# Mutating a nanobody against a Bacillota 3D domain-containing protein

Target, a 3D domain-containing protein from Bacillota (possibly a single domain of it): MGTFKITYYWPGEDQYGHATSTGAYATEGTTIAVDPTVIPYGTEVVIDGHTYVAQDCGGAVKGNVIDIFVESPHMDAYFAEVYMKEE

Starting nanobody (VHH): QVQLVESGGGSVQAGGSLRLSCAASGSNFSTNQMGWYRQAPGKQRELVAAINTRGGAGYADFVKGRFTISRDNAKNTVYLQMNSLKPEDTAVYYCKAVNIAIVSLDELDEYWGQGTQVTVSS

Predicted structure:
């Protein structure tokens, strides 16, 4: 699927911080926020050998940017090749 | 380009409080994740607190409710309120910004301040 900028987001101490745009409960190791015009919701993708699911979006998550959900704050950014799982 | 300038460091006795400030210039502050790291002598730099673009604050476990991160988008400034300080909190504190909205010319848009010393005496 190409090279993406990978960033992270976290719920903070807000009880609603796991809410996603698709209605899924954000889960570390599974949930990513995407630009749905680039990666449709429900798409399973592989980043660094780990499989994630496009379940969320964000105002700043546009184009080739993926925001990985984590429970604890993580301010790293990097570029990675992103693969569609299957096929 | 973003420039980050920390201030508010200094010396205090254990149990005291300090408020660190990090003023950002030249960027879209609202699309940056902002955070504080610290580095004690002989140790690796470690995350203390971060506030994401959605306003969610997160803290390292060692903070244990003693520190509070906040941001003022009108002043392009992030704060770290540090209460109940311990000698173990002695370190250089660094501000970090990561812009998640911009992918430009193979740059990650990560920025660091120069650091401010915090010293906590028993």
């Amino acid at each position: 699927m190409g090279t993406f900028k990978i960033t992270y987001y976290w719920p903070g101490e807000d009880q609603y911080g796991h809410a996603t745009s698709t209605g899924a409960y954000a889960t570390e190791g599974t949930t990513i926020a995407v630009d749905p015009t680039v990666i449709p919701y429900g798409t399973e993708v592989v980043i660094d050998g780990h499989t994630y699911v496009a379940q969320d979006c964000g105002g700043a998550v546009k184009g080739n940017v993926i925001d990985i959900f984590v429970e604890s704050p993580h301010m790293d950014a990097y570029f990675a090749e992103v693969y569609m799982k299957e096929e | 380009q973003v420039q980050l300038v920390e201030s508010g460091g200094g010396s205090v006795q254990a149990g005291g409080s300090l408020r660190l400030s990090c003023a950002a210039s030249g960027s879209n502050f609202s699309t940056n994740q902002m955070g504080w790291y610290r580095q004690a002598p002989g140790k690796q730099r470690e995350l203390v607190a971060a506030i994401n673009t959605r306003g969610g604050a997160g803290y390292a476990d060692f903070v244990k409710g003693r520190f509070t991160i906040s941001r003022d988008n009108a002043k392009n400034t992030v704060y770290l309120q540090m209460n109940s300080l311990k000698p173990e909190d002695t370190a250089v504190y660094y501000c970090k910004a990561v812009n998640i909205a911009i992918v430009s010319l193979d740059e990650l848009d990560e920025y660091w301040g120069q650091g401010t010393q915090v010293t906590v005496s028993s």

The target site includes a strand and loop spanning Lys5 to Gly17, a patch around Ala60, and the stretch from Pro73 to Phe79. Numbering is sequential along each chain and follows no antibody scheme.

All structures are computer models, and all outcomes are predicted from them rather than measured. Each step mutates the template, the best nanobody so far, and only a predicted gain replaces it.

## CDR2 and the base of CDR3

Step 1. Binder Tyr59 rests against target Glu13. What does p.Tyr59Leu do?

Prediction: It is tolerated. Leucine only grazes target Glu13 and Pro73, and binder Ala57 loses its backbone hydrogen bond to Glu13, suggesting that these contacts contribute little.

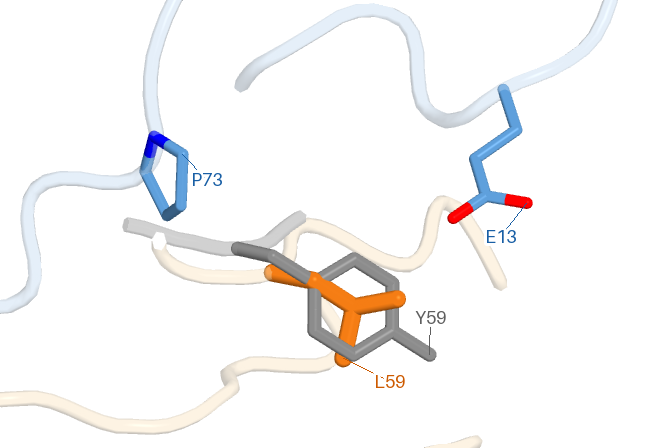
p.Tyr59Leu beside target Glu13 and Pro73, with the old side chain gray, the new one orange and target residues blue. In every panel, a dashed line is a polar contact in that particular model; a bond that most other predictions lack is treated as absent in the text.

Step 2. Binder Arg54 meets target Tyr9, forms a salt bridge with Asp56 and hydrogen-bonds to the Cys57 backbone. How does p.Arg54Tyr fare?

Prediction: Essentially neutral. Tyrosine bonds to the backbone of target Gly59 instead, perhaps compensating, while binder Ala57 and Tyr59 lose their hold on target Glu13.

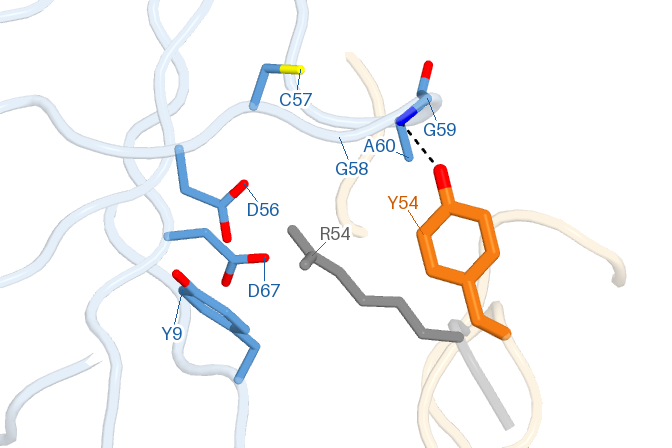
p.Arg54Tyr with target Tyr9, Asp56, Cys57 and Gly59.

Step 3. Binder Ala50 nestles against target Trp10 and Met75. What follows from p.Ala50Val?

Prediction: A loss, with no reliable placement of the nanobody. The space may be too tight for a branched side chain.

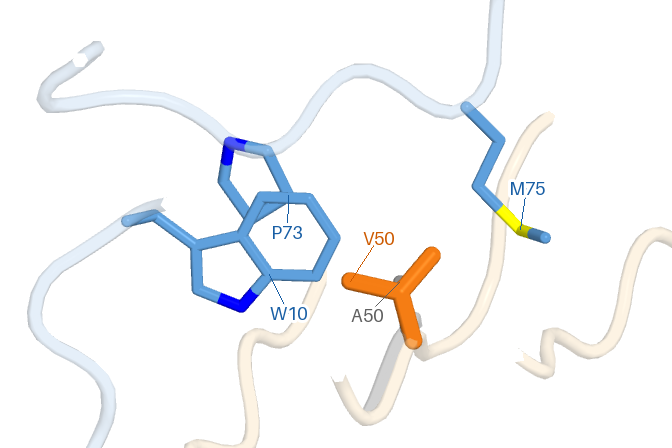
p.Ala50Val with target Trp10, Pro73 and Met75.

Step 4. Binder Ala97 in CDR3 just brushes target Met75. What about p.Ala97Tyr?

Prediction: A gain, so Tyr97 enters the template. It still only brushes Met75. Binder Ile102 now leans on target Lys5, while binder Asp109 loses its Lys5 salt bridge and binder Ala57 and Tyr59 loosen from target Glu13. These shifts do not clearly explain the gain.

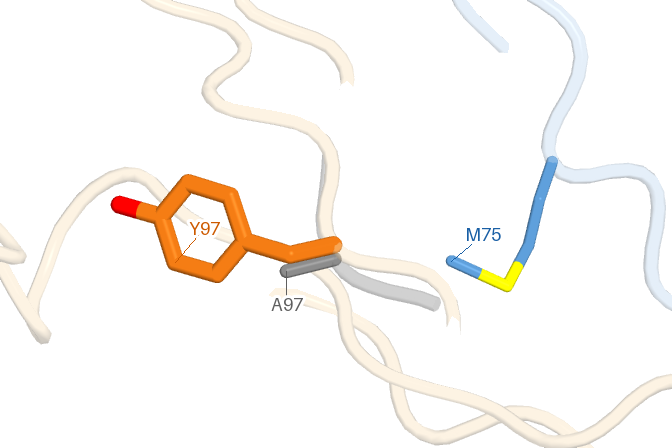
p.Ala97Tyr beside target Met75.

## Facing target Trp10, Ala60, Met75 and Phe79

Step 5. Binder Ser30, Gly35 and Leu105 skim target Ala60, Met75 and Phe79, respectively. What comes of p.Ser30Leu/p.Gly35Trp/p.Leu105Asn?

Prediction: Severely damaging, leaving no dependable model of the complex. Tryptophan could crowd the interface, but no mutation is isolated.

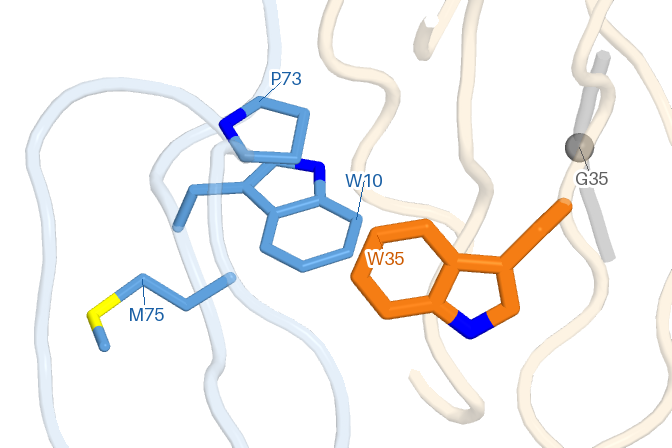
p.Gly35Trp with target Trp10, Pro73 and Met75.

Step 6. Binder Ala50 contacts target Trp10 and Met75, while binder Ile51 grazes Trp10 and binder Glu107 grazes target Phe79. How does p.Ala50Thr/p.Ile51Phe/p.Glu107Gly compare?

Prediction: A large loss, with no trustworthy bound arrangement. Threonine branches like valine and may likewise crowd position 50, though the other mutations could contribute.

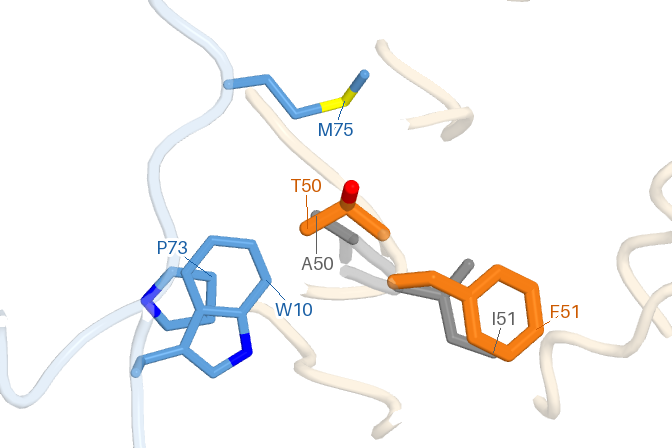
p.Ala50Thr/p.Ile51Phe with target Trp10, Pro73 and Met75.

Step 7. Binder Asn52 lies against target Trp10 and hydrogen-bonds to its backbone. What does p.Asn52Phe do?

Prediction: It is strongly damaging, and the nanobody's placement becomes uncertain. Phenylalanine's side chain cannot make that bond and is probably too bulky.

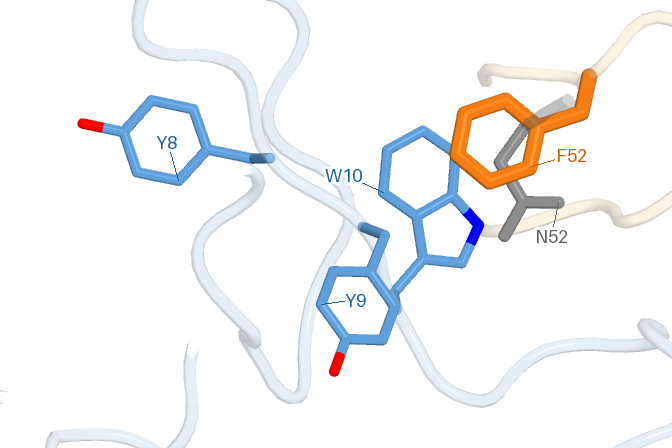
p.Asn52Phe with target Tyr8, Tyr9 and Trp10.

Step 8. Binder Ile100 sits on target Thr7 and Ala60. What is expected of p.Ile100Val?

Prediction: Little change. Valine keeps both contacts, so a shorter hydrophobic side chain appears sufficient.

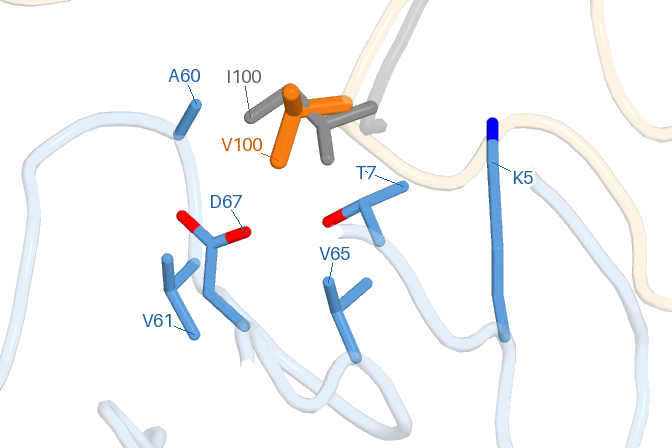
p.Ile100Val with target Thr7, Ala60 and their neighbors.

Step 9. Binder Gly35 makes only glancing contact with target Met75. How does p.Gly35Pro fare?

Prediction: A large loss, without a credible docking arrangement. Proline restricts the backbone and, like the earlier tryptophan, adds bulk where there may be no room.

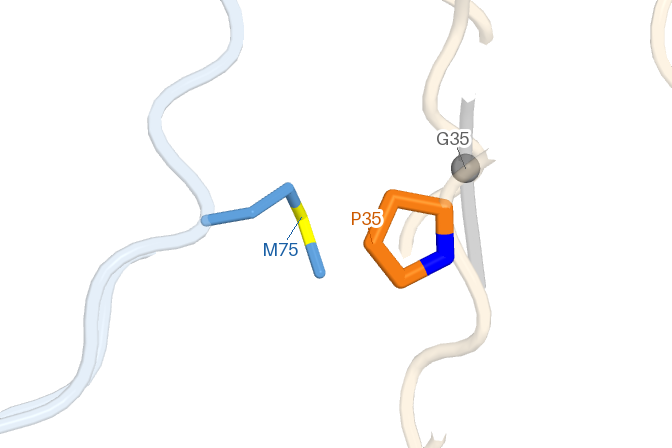
p.Gly35Pro beside target Met75.

Step 10. Binder Leu105 scarcely reaches target Phe79. What happens with p.Leu105Glu?

Prediction: It is tolerated. Glutamate stays equally peripheral, probably leaving its charge in water.

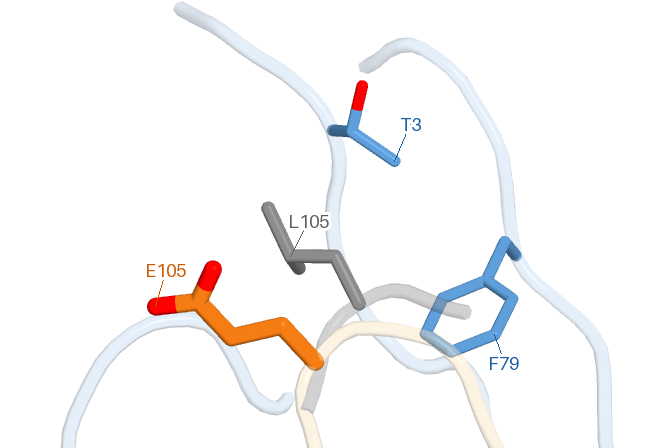
p.Leu105Glu with target Thr3 and Phe79.

## The target's Trp10 loop and Lys5 strand

Step 11. The backbone of binder Gly56 hydrogen-bonds to target Trp10. What does p.Gly56Arg do?

Prediction: It is advantageous and joins the template. Arginine keeps the backbone bond, lies along target Pro11 and Asp14, and forms a salt bridge with Asp14. A long, positive side chain seems well suited to this acidic loop.

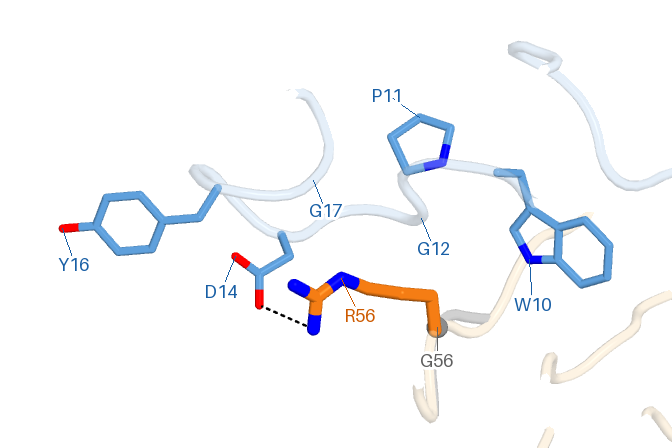
p.Gly56Arg with target Trp10, Pro11 and Asp14.

Step 12. Binder Ala50 abuts target Trp10 and Met75, binder Tyr59 now skims target Glu13 and Pro73, and binder Asn99 bonds through its backbone to target Lys5. What about p.Ala50Thr/p.Tyr59Arg/p.Asn99Asp?

Prediction: A large loss. Thr50 adds contact with Pro73, Asp99 keeps its bond, and binder Arg59 and Asp109 form salt bridges with Glu13 and Lys5, respectively. However, binder Tyr37 and Leu47 come off Met75, and binder Asn52 loses its Trp10 hydrogen bond. Threonine may wedge the core apart, although its effect is not isolated.

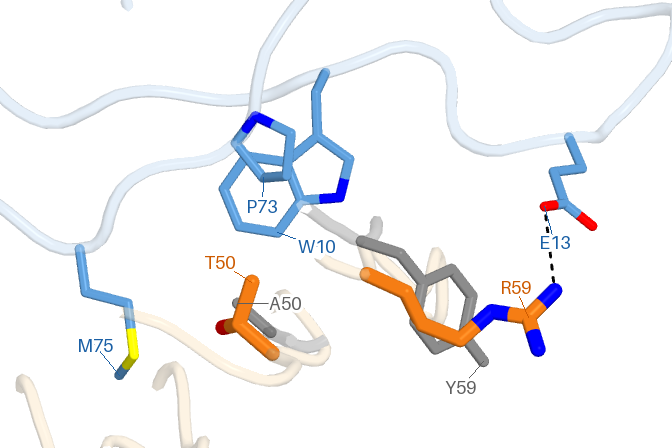
p.Ala50Thr/p.Tyr59Arg with target Trp10, Glu13, Pro73 and Met75.

Step 13. Binder Ala101 makes a backbone hydrogen bond to target Lys5. How does p.Ala101Tyr compare?

Prediction: It is damaging. Tyrosine settles against target Lys62 and the Lys5 bond disappears, suggesting that accommodating the ring displaces the backbone.

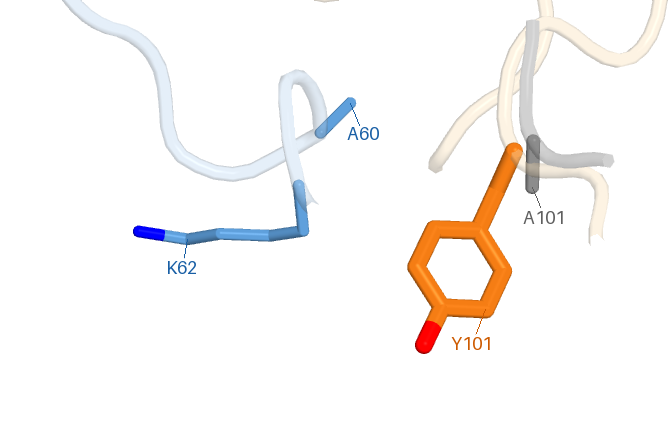
p.Ala101Tyr with target Ala60 and Lys62.

Step 14. Binder Asn99 also holds target Lys5 through its backbone. What follows from p.Asn99Gly?

Prediction: No appreciable change, so the template keeps asparagine. Glycine makes the same bond, and the side chain seems dispensable.

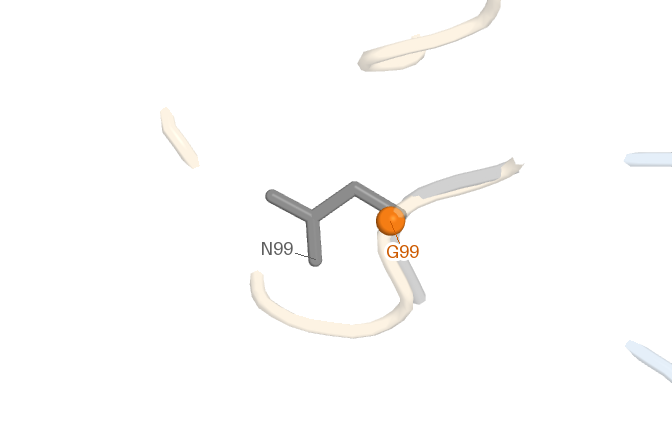
p.Asn99Gly, with no target residue near enough to draw.

## Along target Pro73 to Phe79 and the neighboring strand

Step 15. Binder Gly58 lightly contacts target Trp10 and Pro73. What is expected of p.Gly58Gln?

Prediction: A loss. Glutamine presses on both and bonds to the backbones of target Pro11 and Glu71. Other additions include a salt bridge from binder Lys96 to target Asp76. Yet binder Tyr37 and Leu47 leave target Met75, and binder Arg56 no longer lies snugly against target Asp14, which may outweigh the additions.

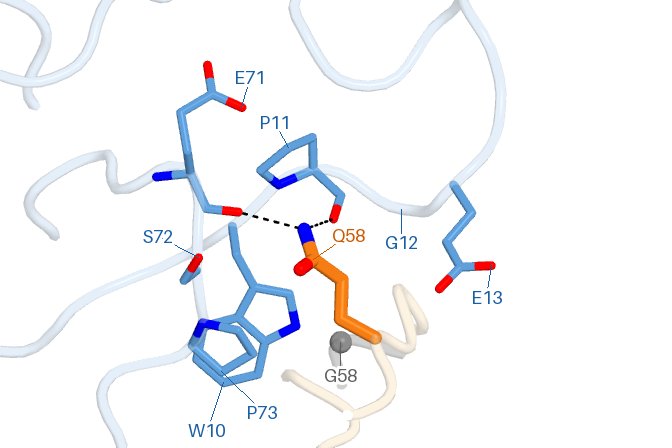
p.Gly58Gln with target Trp10, Pro11, Glu71 and Pro73.

Step 16. Binder Lys96 runs alongside target Met75 and hydrogen-bonds to its backbone. What does p.Lys96Ile do?

Prediction: It is damaging. Isoleucine still touches Met75 but lacks the amine for that bond, a likely cause. Binder Gln33 gains contact with Met75 as binder Leu47 loses it.

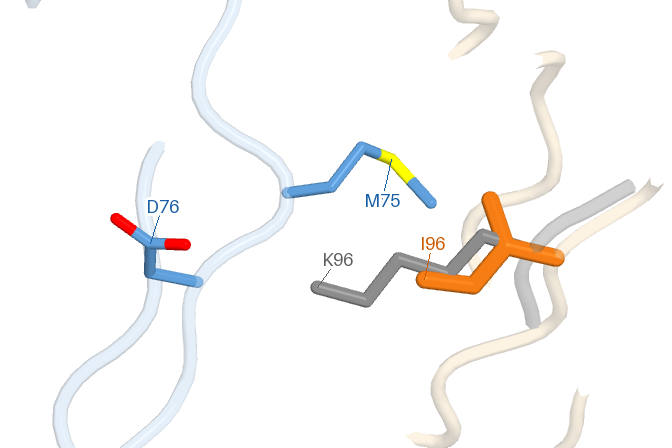
p.Lys96Ile with target Met75 and Asp76.

Step 17. Binder Asp106 has no lasting contact with the target. How does p.Asp106Phe fare?

Prediction: It is tolerated. The ring merely brushes target Phe79, apparently too lightly to matter.

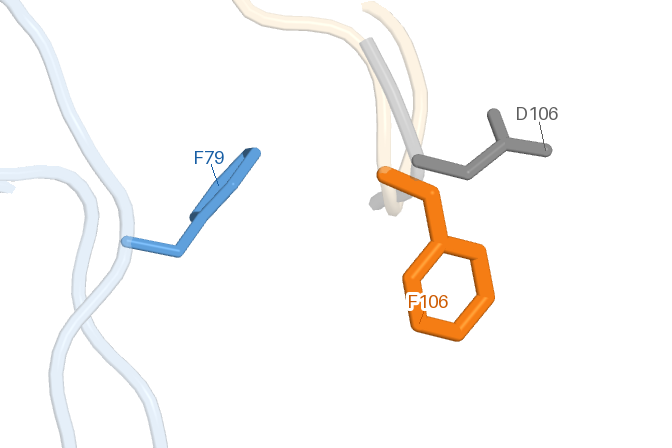
p.Asp106Phe beside target Phe79.

Step 18. Binder Gln33 bonds to the target's Tyr8 backbone and rests on its Trp10. Binder Asn99 bonds to target Lys5, and binder Leu105 grazes target Phe79. What comes of p.Gln33Asp/p.Asn99Gly/p.Leu105Pro?

Prediction: A gain, and all three enter the template. Asp33 only skims target Tyr8, Trp10 and Met75, while Gly99 and Pro105 keep their predecessors' contacts. Binder Glu110 gains contact with target Ala77 and bonds to its backbone, and binder Thr53 leaves target Ala60. Proline might steady CDR3, but credit cannot be assigned, and Gly99 alone is predicted to be neutral.

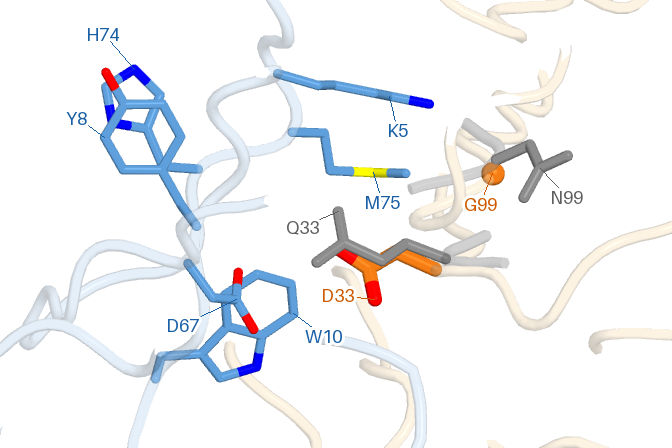
p.Gln33Asp/p.Asn99Gly with target Lys5, Tyr8, Trp10 and Met75.

Step 19. Binder Asn32 has no consistent target partner, while the binder's Ala101 backbone bonds to target Lys5 and its Asp109 grazes that lysine. What about p.Asn32Phe/p.Ala101Tyr/p.Asp109Gly?

Prediction: A loss. Phe32 finds no steady partner, Gly109 still grazes Lys5, and Tyr101 only brushes target Lys5 and Ala60. The missing backbone bond echoes step 13, making tyrosine the likeliest cause.

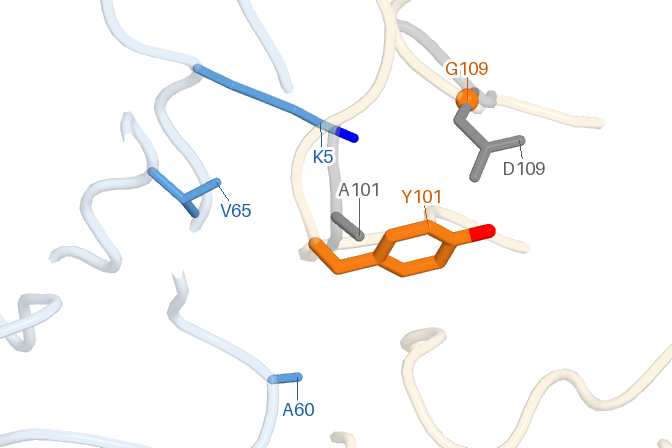
p.Ala101Tyr/p.Asp109Gly with target Lys5, Ala60 and Val65.

## The whole interface

The best design comes from step 18 and carries p.Gln33Asp/p.Gly56Arg/p.Ala97Tyr/p.Asn99Gly/p.Leu105Pro. It shows a large predicted gain over the start, with moderate confidence in the modelled interface.

Final sequence: QVQLVESGGGSVQAGGSLRLSCAASGSNFSTNDMGWYRQAPGKQRELVAAINTRGRAGYADFVKGRFTISRDNAKNTVYLQMNSLKPEDTAVYYCKYVGIAIVSPDELDEYWGQGTQVTVSS

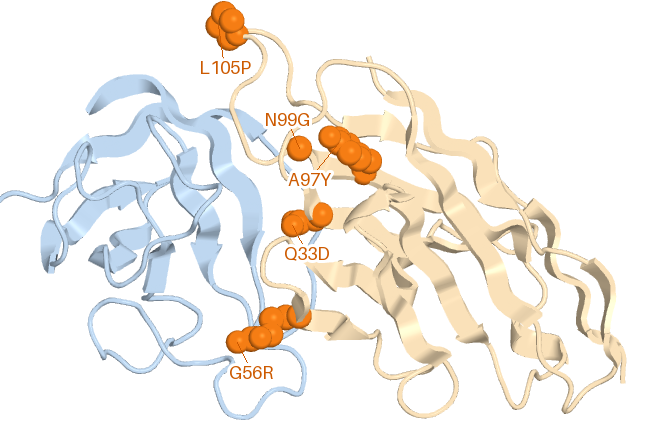
The final complex, with the target pale blue, the binder pale orange and side chains that differ from the start as orange spheres.

The predictions favor a close fit around target Trp10 and Met75. On the binder, that means small residues at Gly35, Ala50 and Gly58, hydrogen-bonding side chains at Asn52 and Lys96, and hydrophobic support from Tyr37, Leu47 and Val98. They also favor a long, positive side chain at binder position 56, facing target Asp14, and, for unclear reasons, tyrosine at 97. Binder Asp33, Gly99 and Pro105 are supported only as a set.

In CDR3, the favored models hold target Lys5 through the backbones of binder residues 99, 101 and 108, with alanine preferred to tyrosine at 101. Binder Ile100 (or valine), Ile102 and Leu108 supply nonpolar contacts, while positions 54, 59, 105 and 106 tolerate the single substitutions tried.

The predictions argue against crowding the core, removing the hydrogen bonds of binder residues 52, 96 and 101, or adding contacts at the expense of the fit around target Met75.